# Designing a minibinder against a halobacterial CBS domain protein

The target was a CBS domain-containing protein from Halobacteria, possibly a single domain of a longer chain. Its binding site was largely helical, with contributions from nearby loops and a strand. The binder was a helical miniprotein of 72 residues.

Target sequence: MLVEELMQTDIVTSDIEGTVRAAVEQMLRNHVGSVVVVDDGNPTGIVTETDILKIGYGTERCFGDIPLERAMSRPLVTIAPDKSIRAAMRTMRTENVKKLPVQDGIDLVGILTMVDVTRAYNDIVKEIHAMEQPVGFSEAELRGLGTRRE

Starting binder sequence: EDDDDDDEDILERAEEGFRNSKRYYPTMTREQRRLFLAHMLDFLFLLEQYFGPKDSRILQRFRKLFFELARQ

Co-folded model of the target and the binder:
Amino acid sequence: MLVEELMQTDIVTSDIEGTVRAAVEQMLRNHVGSVVVVDDGNPTGIVTETDILKIGYGTERCFGDIPLERAMSRPLVTIAPDKSIRAAMRTMRTENVKKLPVQDGIDLVGILTMVDVTRAYNDIVKEIHAMEQPVGFSEAELRGLGTRRE
Amino acid sequence: EDDDDDDEDILERAEEGFRNSKRYYPTMTREQRRLFLAHMLDFLFLLEQYFGPKDSRILQRFRKLFFELARQ
């Protein structure tokens, strides 16, 4: 199972030249808890509700007065769409992130969240159980259910 | 805040995963069990990274289940 099969393609972004207020507006309008920060279309960071709480508490400034760049998380941790979900889980663990923007070269093509990955676990359990006698599958095909290209 | 909302969703999905693991594992072939345990282990490590002590009940149950199944 690949990242591109589970990723969300409706990507919510905010421009790096903007403010925390602009990012919060995107979050509220789209019912999301994070936005990908872009610079001329290139993903450069991510801002979460937790980041907003931290910067709001720490600065005591209005959101309209806080540059988005000050609130966003860096460096941006991404994953390619052709990576396996197991690779995505390992990346989330090692980088200590719950969300991975999906980048195909320079193009932002999606976002994969820990919730999406958790749902994939249940789908893998069901697929493995529904798998008929593996006589019809090669070793390579069978290995593809739990691991993939990195 | 979004992290707290995601935590609730992750816990709910992990609980579902616990139930499905218990339901389906006994009916799996040896090869299915091998693939399942490999995926379950990666998932368990991810959950341990995020939840550690704060959700020890579900993590303890999932950890126990993994080791019980792995011994079979």
């Amino acid at each position: 199972m690949l990242v591109e099969e589970l990723m969300q393609t409706d990507i919510v972004t905010s421009d790096i030249e903007g403010t925390v207020r602009a990012a919060v507006e995107q979050m509220l309008r789209n019912h999301v808890g994070s936005v990908v920060v872009v610079d001329d279309g290139n993903p450069t960071g991510i801002v979460t509700e937790t980041d907003i709480l931290k910067i709001g508490y720490g600065t005591e400034r209005c959101f309209g007065d806080i540059p988005l760049e000050r609130a966003m998380s860096r460096p941006l941790v991404t994953i390619a769409p052709d990576k396996s979900i197991r690779a995505a889980m390992r990346t989330m663990r090692t980088e200590n992130v719950k969300k991975l923007p999906v980048q195909d070269g320079i193009d932002l093509v999606g976002i994969l969240t820990m919730v999406d990955v958790t749902r994939a676990y249940n789908d893998i359990v069901k697929e493995i159980h529904a798998m008929e006698q593996p006589v019809g599958f090669s070793e390579a095909e069978l290995r593809g259910l739990g691991t993939r290209r990195e | 805040e979004d992290d707290d909302d995601d935590d609730e969703d992750i816990l709910e999905r992990a609980e579902e995963g616990f139930r499905n693991s218990k339901r389906y594992y006994p009916t799996m072939t040896r090869e299915q069990r091998r693939l399942f345990l490999a995926h379950m282990l990666d998932f368990l490590f991810l959950l341990e990274q995020y939840f550690g002590p704060k959700d020890s009940r579900i993590l303890q149950r999932f950890r126990k289940l993994f080791f019980e199944l792995a011994r079979q």

All structures and effects on binding described here were computed predictions, not measurements. Each mutant was made from, and compared with, the best design so far, called the reference. Mutations always refer to the binder.

## The faces of helices 1 and 2

Phe51Ile ranked about the same as the starting design. Phe51, on helix 2, only grazed target Met114, and isoleucine made no steady contact, so the ring apparently contributed little.

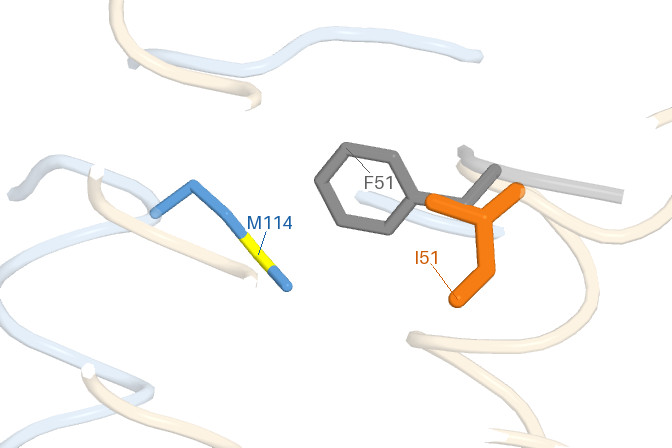
Phe51Ile near target Met114, with the old side chain gray, the new one orange and target residues blue. Throughout, dashed lines are the polar contacts of just the one model drawn; the discussion ignores those that don't recur across predictions.

Ala14Arg ranked far worse. Ala14, on helix 1, lay just within reach of target Thr118, and with arginine there the complex could not be modelled with confidence. A long, charged side chain probably did not fit where a methyl group had.

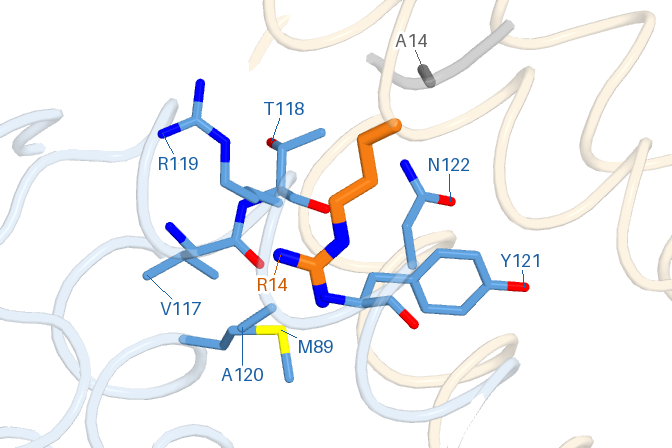
Ala14Arg laid onto the earlier design's pose, with target residues including Val117, Thr118, Tyr121 and Asn122.

Ser21Phe/Leu35Asp/Phe45Tyr left the ranking essentially unchanged, although the binder shifted. Position 21 traded a hydrogen bond to target Tyr121 for packing against it. Asp35 lost the leucine's marginal contacts with target Ile128 and Arg143, while Tyr45 still lay against target Arg93. Gains and losses may have cancelled.

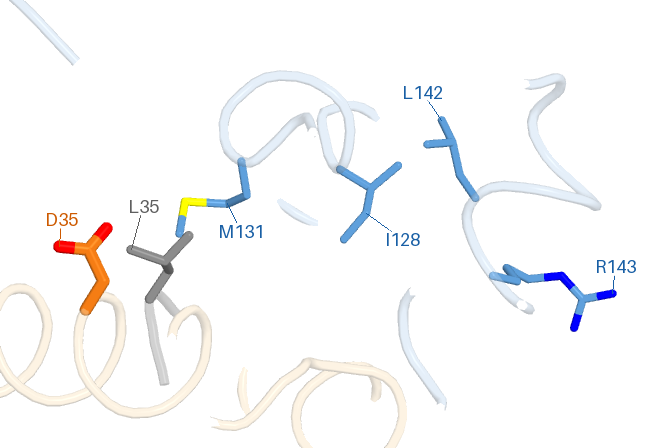
Leu35Asp with target Ile128, Met131, Leu142 and Arg143.

Leu47Met also ranked level with the reference. Both hydrophobic side chains merely brushed target Met114, so the extra flexibility of methionine apparently offered little.

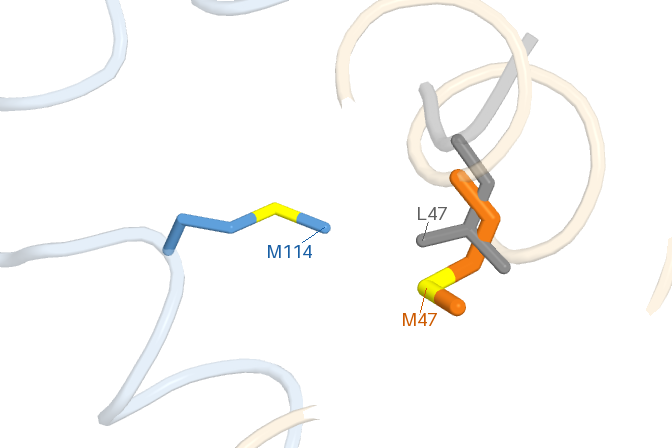
Leu47Met beside target Met114.

Phe43Leu made no appreciable difference to the ranking. Phe43 packed against target Met89, Thr118 and Tyr121, and leucine reached all but Thr118. This central position seemed not to require an aromatic ring. The starting design remained the reference.

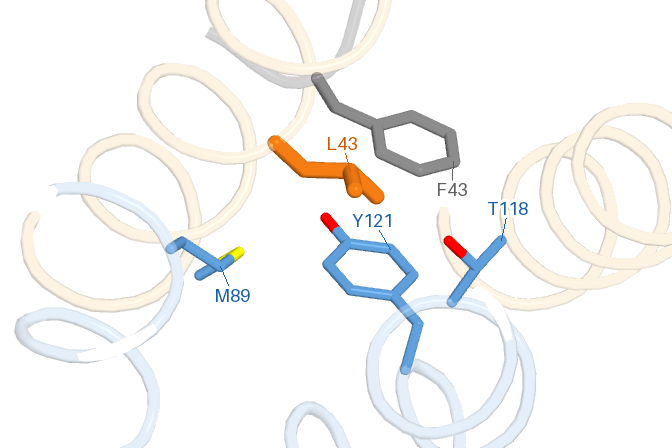
Phe43Leu with target Met89, Thr118 and Tyr121.

## The polar rim and the acidic N-terminus

Gln49Arg ranked better and became the reference. Near the end of helix 2, arginine preserved the glutamine's packing against target Arg93 and added a hydrogen bond to target Asn96. Its longer reach may have outweighed the cost of placing like charges together.

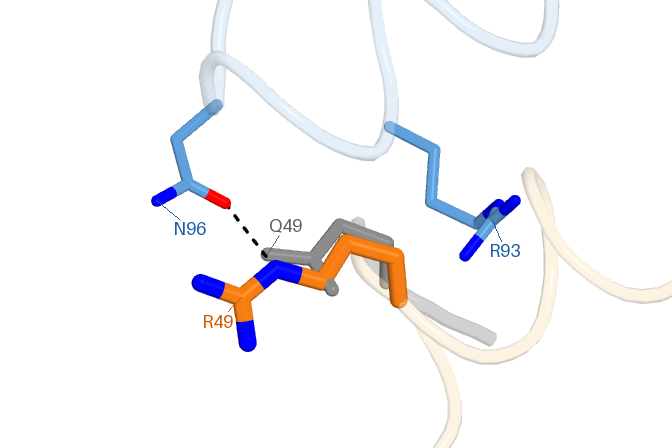
Gln49Arg with target Arg93 and Asn96.

With Asp9Gln, the ranking held steady and the mutation was not kept. Glutamine turned a glancing contact with target Val115 into fuller packing, which was evidently not enough to matter.

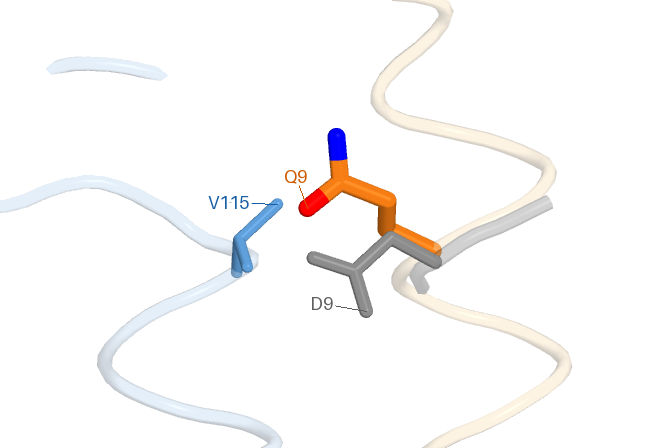
Asp9Gln beside target Val115.

Asp2Pro/Asp9Glu/Arg13Gly ranked better, and all three mutations were carried forward. Pro2 packed against target Lys98, which the aspartate had scarcely reached. Glu9 packed against target Val115 and formed a salt bridge with target Arg119. Arg13 had rested on target Thr118 with its positive charge near that same Arg119; glycine removed this repulsion and made a backbone hydrogen bond to target Asn122. Better charge matching was a plausible explanation, but no single mutation could be credited.

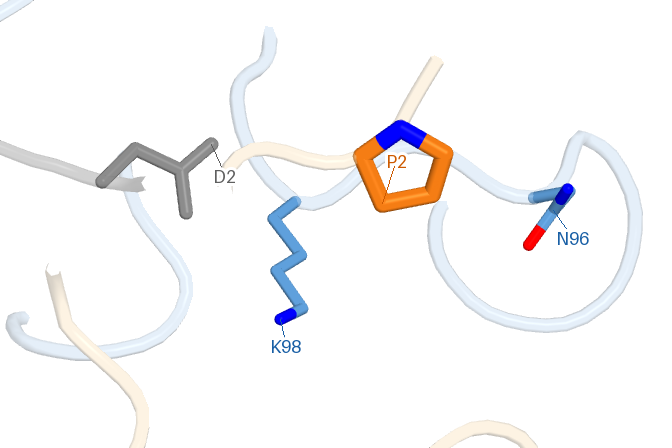
Asp2Pro, with the old binder laid onto the new pose, near target Asn96 and Lys98.

Phe45Gln ranked better again, giving a new reference. The phenylalanine by then only skimmed target Arg93, whereas glutamine packed against it. A flexible polar side chain may have suited this charged edge better than a ring. Binder Pro2 lost its packing on target Lys98, suggesting that this contact was dispensable.

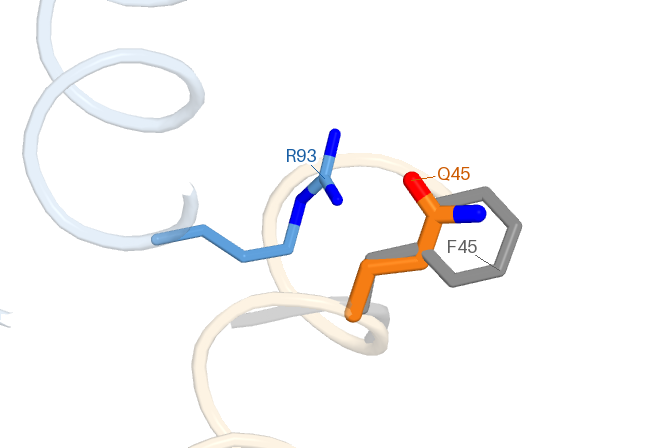
Phe45Gln beside target Arg93.

## The hydrophobic center and its borders

Ile10Tyr/Glu31Ser/Leu46Gln ranked worse. Tyr10 retained the isoleucine's contacts with target Met114 and Val115 and also reached target Thr118. Position 31 had no steady contact before or after. Leu46 had packed against target Met89, Met92, Arg93 and Met114, but glutamine kept only Met89 and picked up target Arg86. The binder shifted, and its Asp7 lost a salt bridge to target Lys98. Either added bulk at 10 or polarity at 46 could have disturbed the fit.

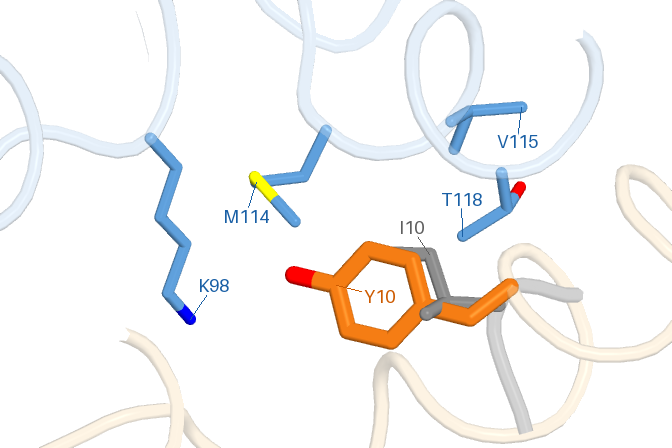
Ile10Tyr with target Lys98, Met114, Val115 and Thr118.

Met40Gln ranked far worse. Methionine, on helix 2, had packed against target Tyr121, and glutamine hydrogen-bonded to it instead. Helix 1 meanwhile lost the hydrogen bonds from Ser21 to target Tyr121 and from the Gly13 and Gly17 backbones to target Asn122. A nonpolar side chain here probably helped seat both helices around the tyrosine.

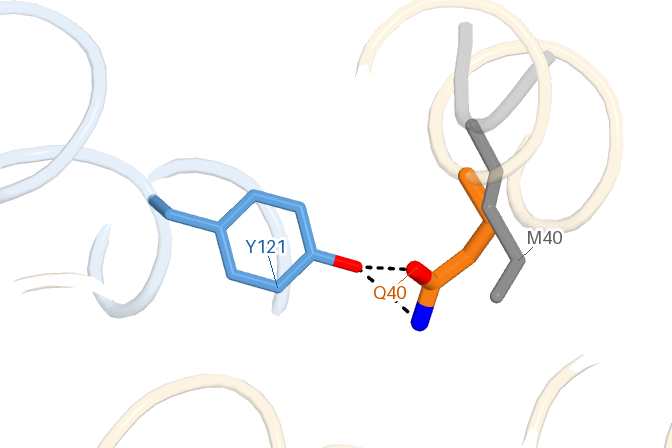
Met40Gln beside target Tyr121.

Tyr24Phe ranked alongside the reference and was not adopted. Both rings, near the end of helix 1, packed against target Val125 and His129, so the hydroxyl appeared unnecessary.

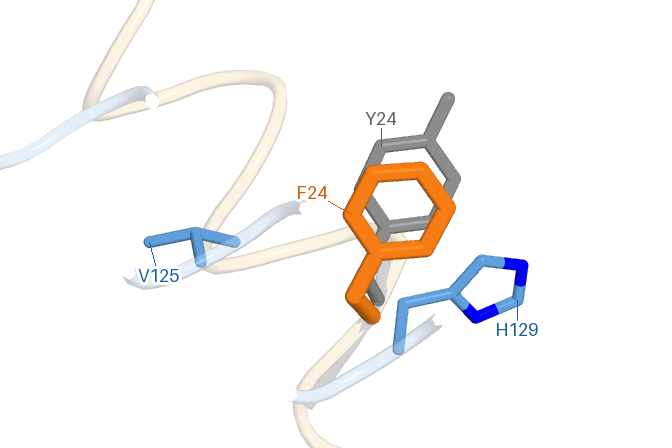
Tyr24Phe with target Val125 and His129.

Arg49Leu likewise ranked about the same, and arginine stayed. Leucine gave up the contacts with target Arg93 and Asn96 and packed against target Met89 and Arg90 instead. The hydrogen bond to Asn96 was therefore not essential, perhaps because the new packing compensated.

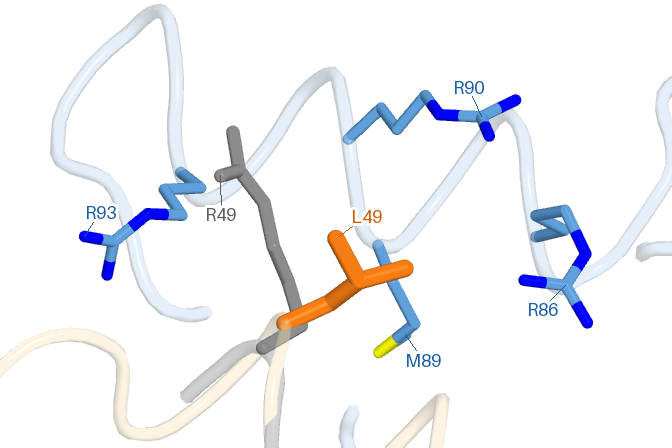
Arg49Leu, with the old binder laid onto the new pose, near target Arg86, Met89, Arg90 and Arg93.

Asp6Glu/Phe36Val/Leu46Ala ranked better and replaced the reference. Glu6 kept the aspartate's contact with target Val115 and added a salt bridge to target Lys99. Position 36 moved its packing from target Val125 to Ile128. Ala46 still touched target Met89 and Met114 but no longer Met92 or Arg93. Binder Phe18 and His39 gained contact with target Tyr121, so the smaller side chains may have let the helices settle closer, although the three contributions could not be separated.

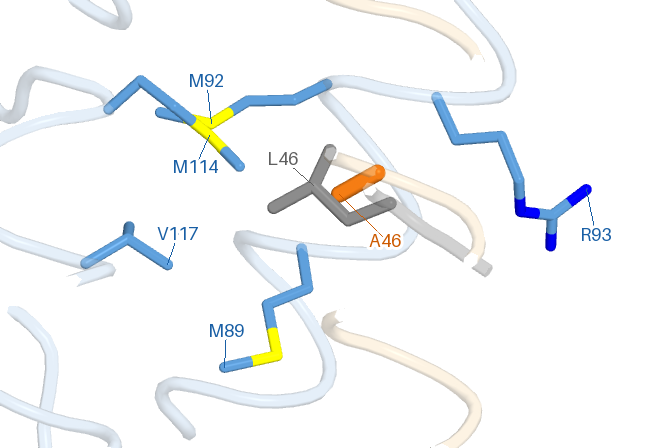
Leu46Ala with target Met89, Met92, Arg93, Met114 and Val117.

## Around target Tyr121 and the flanking charges

Ile10Thr/Ser21Ala/Tyr24Trp ranked far worse. Thr10 held on to target Met114 but lost Val115, and Ala21 could not make the serine's hydrogen bond to target Tyr121. Trp24 added target Lys126 to the tyrosine's contacts. The binder shifted, breaking the salt bridge between its Glu9 and target Arg119. This mutant alone could not show which mutation was responsible.

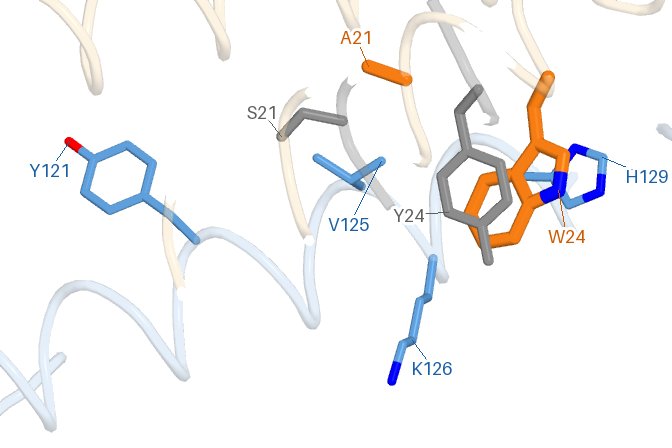
Tyr24Trp and Ser21Ala with target Tyr121, Val125, Lys126 and His129.

Ser21Ala/Met40Gln/Tyr50Arg also ranked far below the reference. Ala21 exchanged the hydrogen bond to target Tyr121 for packing on target Val125, while Gln40 both touched and hydrogen-bonded to Tyr121. Arg50 packed against target Lys98 and Met114 as tyrosine had, but brought a positive charge close to the lysine. Since Met40Gln had been very costly alone, it might have explained the drop without the other two.

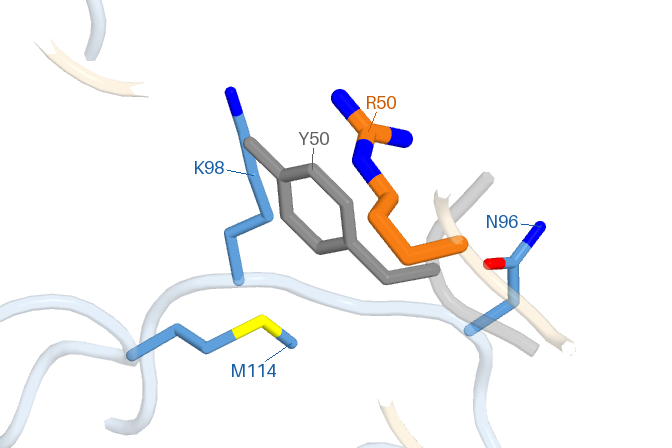
Tyr50Arg with target Asn96, Lys98 and Met114.

Tyr24Trp by itself ranked far worse. Tryptophan again reached target Lys126 as well as Val125 and His129, and again the binder shifted, with its Glu6 leaving target Val115 and its His39 leaving target Arg86. Given that phenylalanine was tolerated, the larger indole probably pushed the binder out of register. This mutation could also have accounted for the earlier triple mutant that contained it.

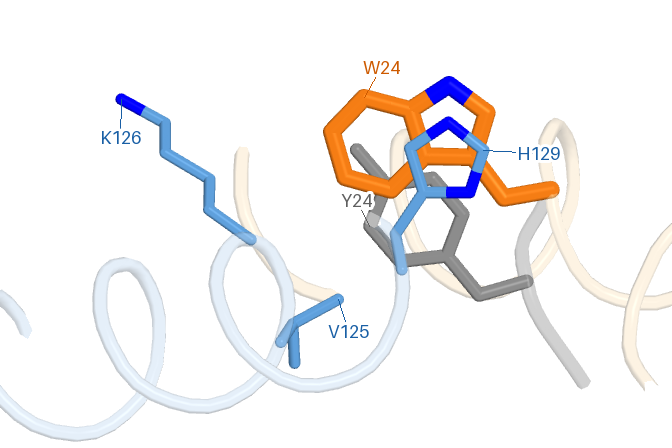
Tyr24Trp with target Val125, Lys126 and His129.

Asp42Ser ranked worse and was discarded. Asp42, in the middle of helix 2, had formed salt bridges with target Arg86 and Arg90 and packed against target Met89. Serine made no steady contact, and the loss of a negative charge between the arginines was the likely cause.

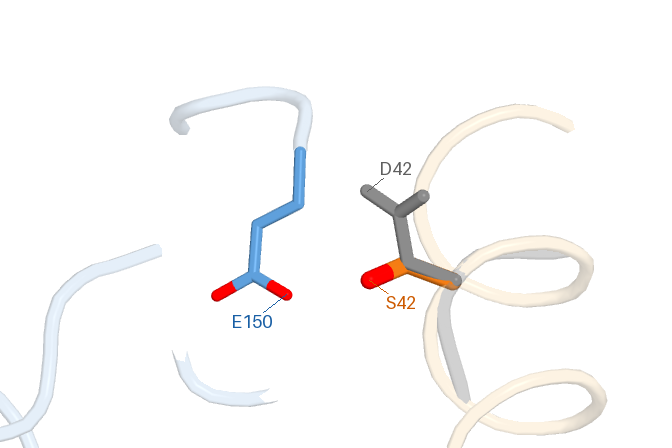
Asp42Ser, with the old binder laid onto the new pose, shown with target Glu150.

## The complete interface

The best design was the reference established by Asp6Glu/Phe36Val/Leu46Ala. It ranked far better than the start and had a confidently predicted interface. In all, it carried Asp2Pro/Asp6Glu/Asp9Glu/Arg13Gly/Phe36Val/Phe45Gln/Leu46Ala/Gln49Arg.

Final binder sequence: EPDDDEDEEILEGAEEGFRNSKRYYPTMTREQRRLVLAHMLDFLQALERYFGPKDSRILQRFRKLFFELARQ

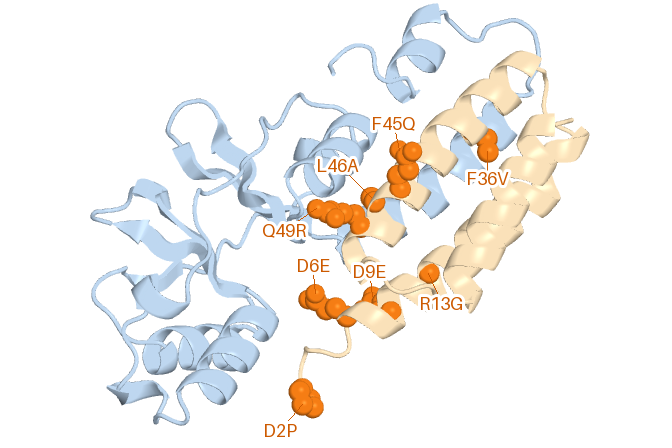
The final complex, with the target pale blue, the binder pale orange and side chains that differ from the start as orange spheres.

The predictions favored a binder with a snug nonpolar face over target Met89, Met114, Val115 and Tyr121. On the binder, this meant methionine at 40, phenylalanine or leucine at 43 and a single aromatic ring at 24 against target Val125 and His129. Small residues lined the close approach of helix 1, with alanine at 14 and glycines at 13 and 17 bonding through the backbone to target Asn122. Isoleucine at 10, serine at 21, valine at 36 and alanine at 46 completed the face, though none was tested alone.

Around this face, the predictions favored acidic residues opposite the target's basic ones, most clearly Asp42 against target Arg86 and Arg90. Glu6 and Glu9, opposite target Lys99 and Arg119, fitted that pattern but arrived with other mutations. At the edge near target Arg93, glutamine was preferred at 45, and arginine or leucine served at 49. The changes to avoid were arginine at 14, tryptophan at 24, a polar amide at 40 and loss of the negative charge at 42.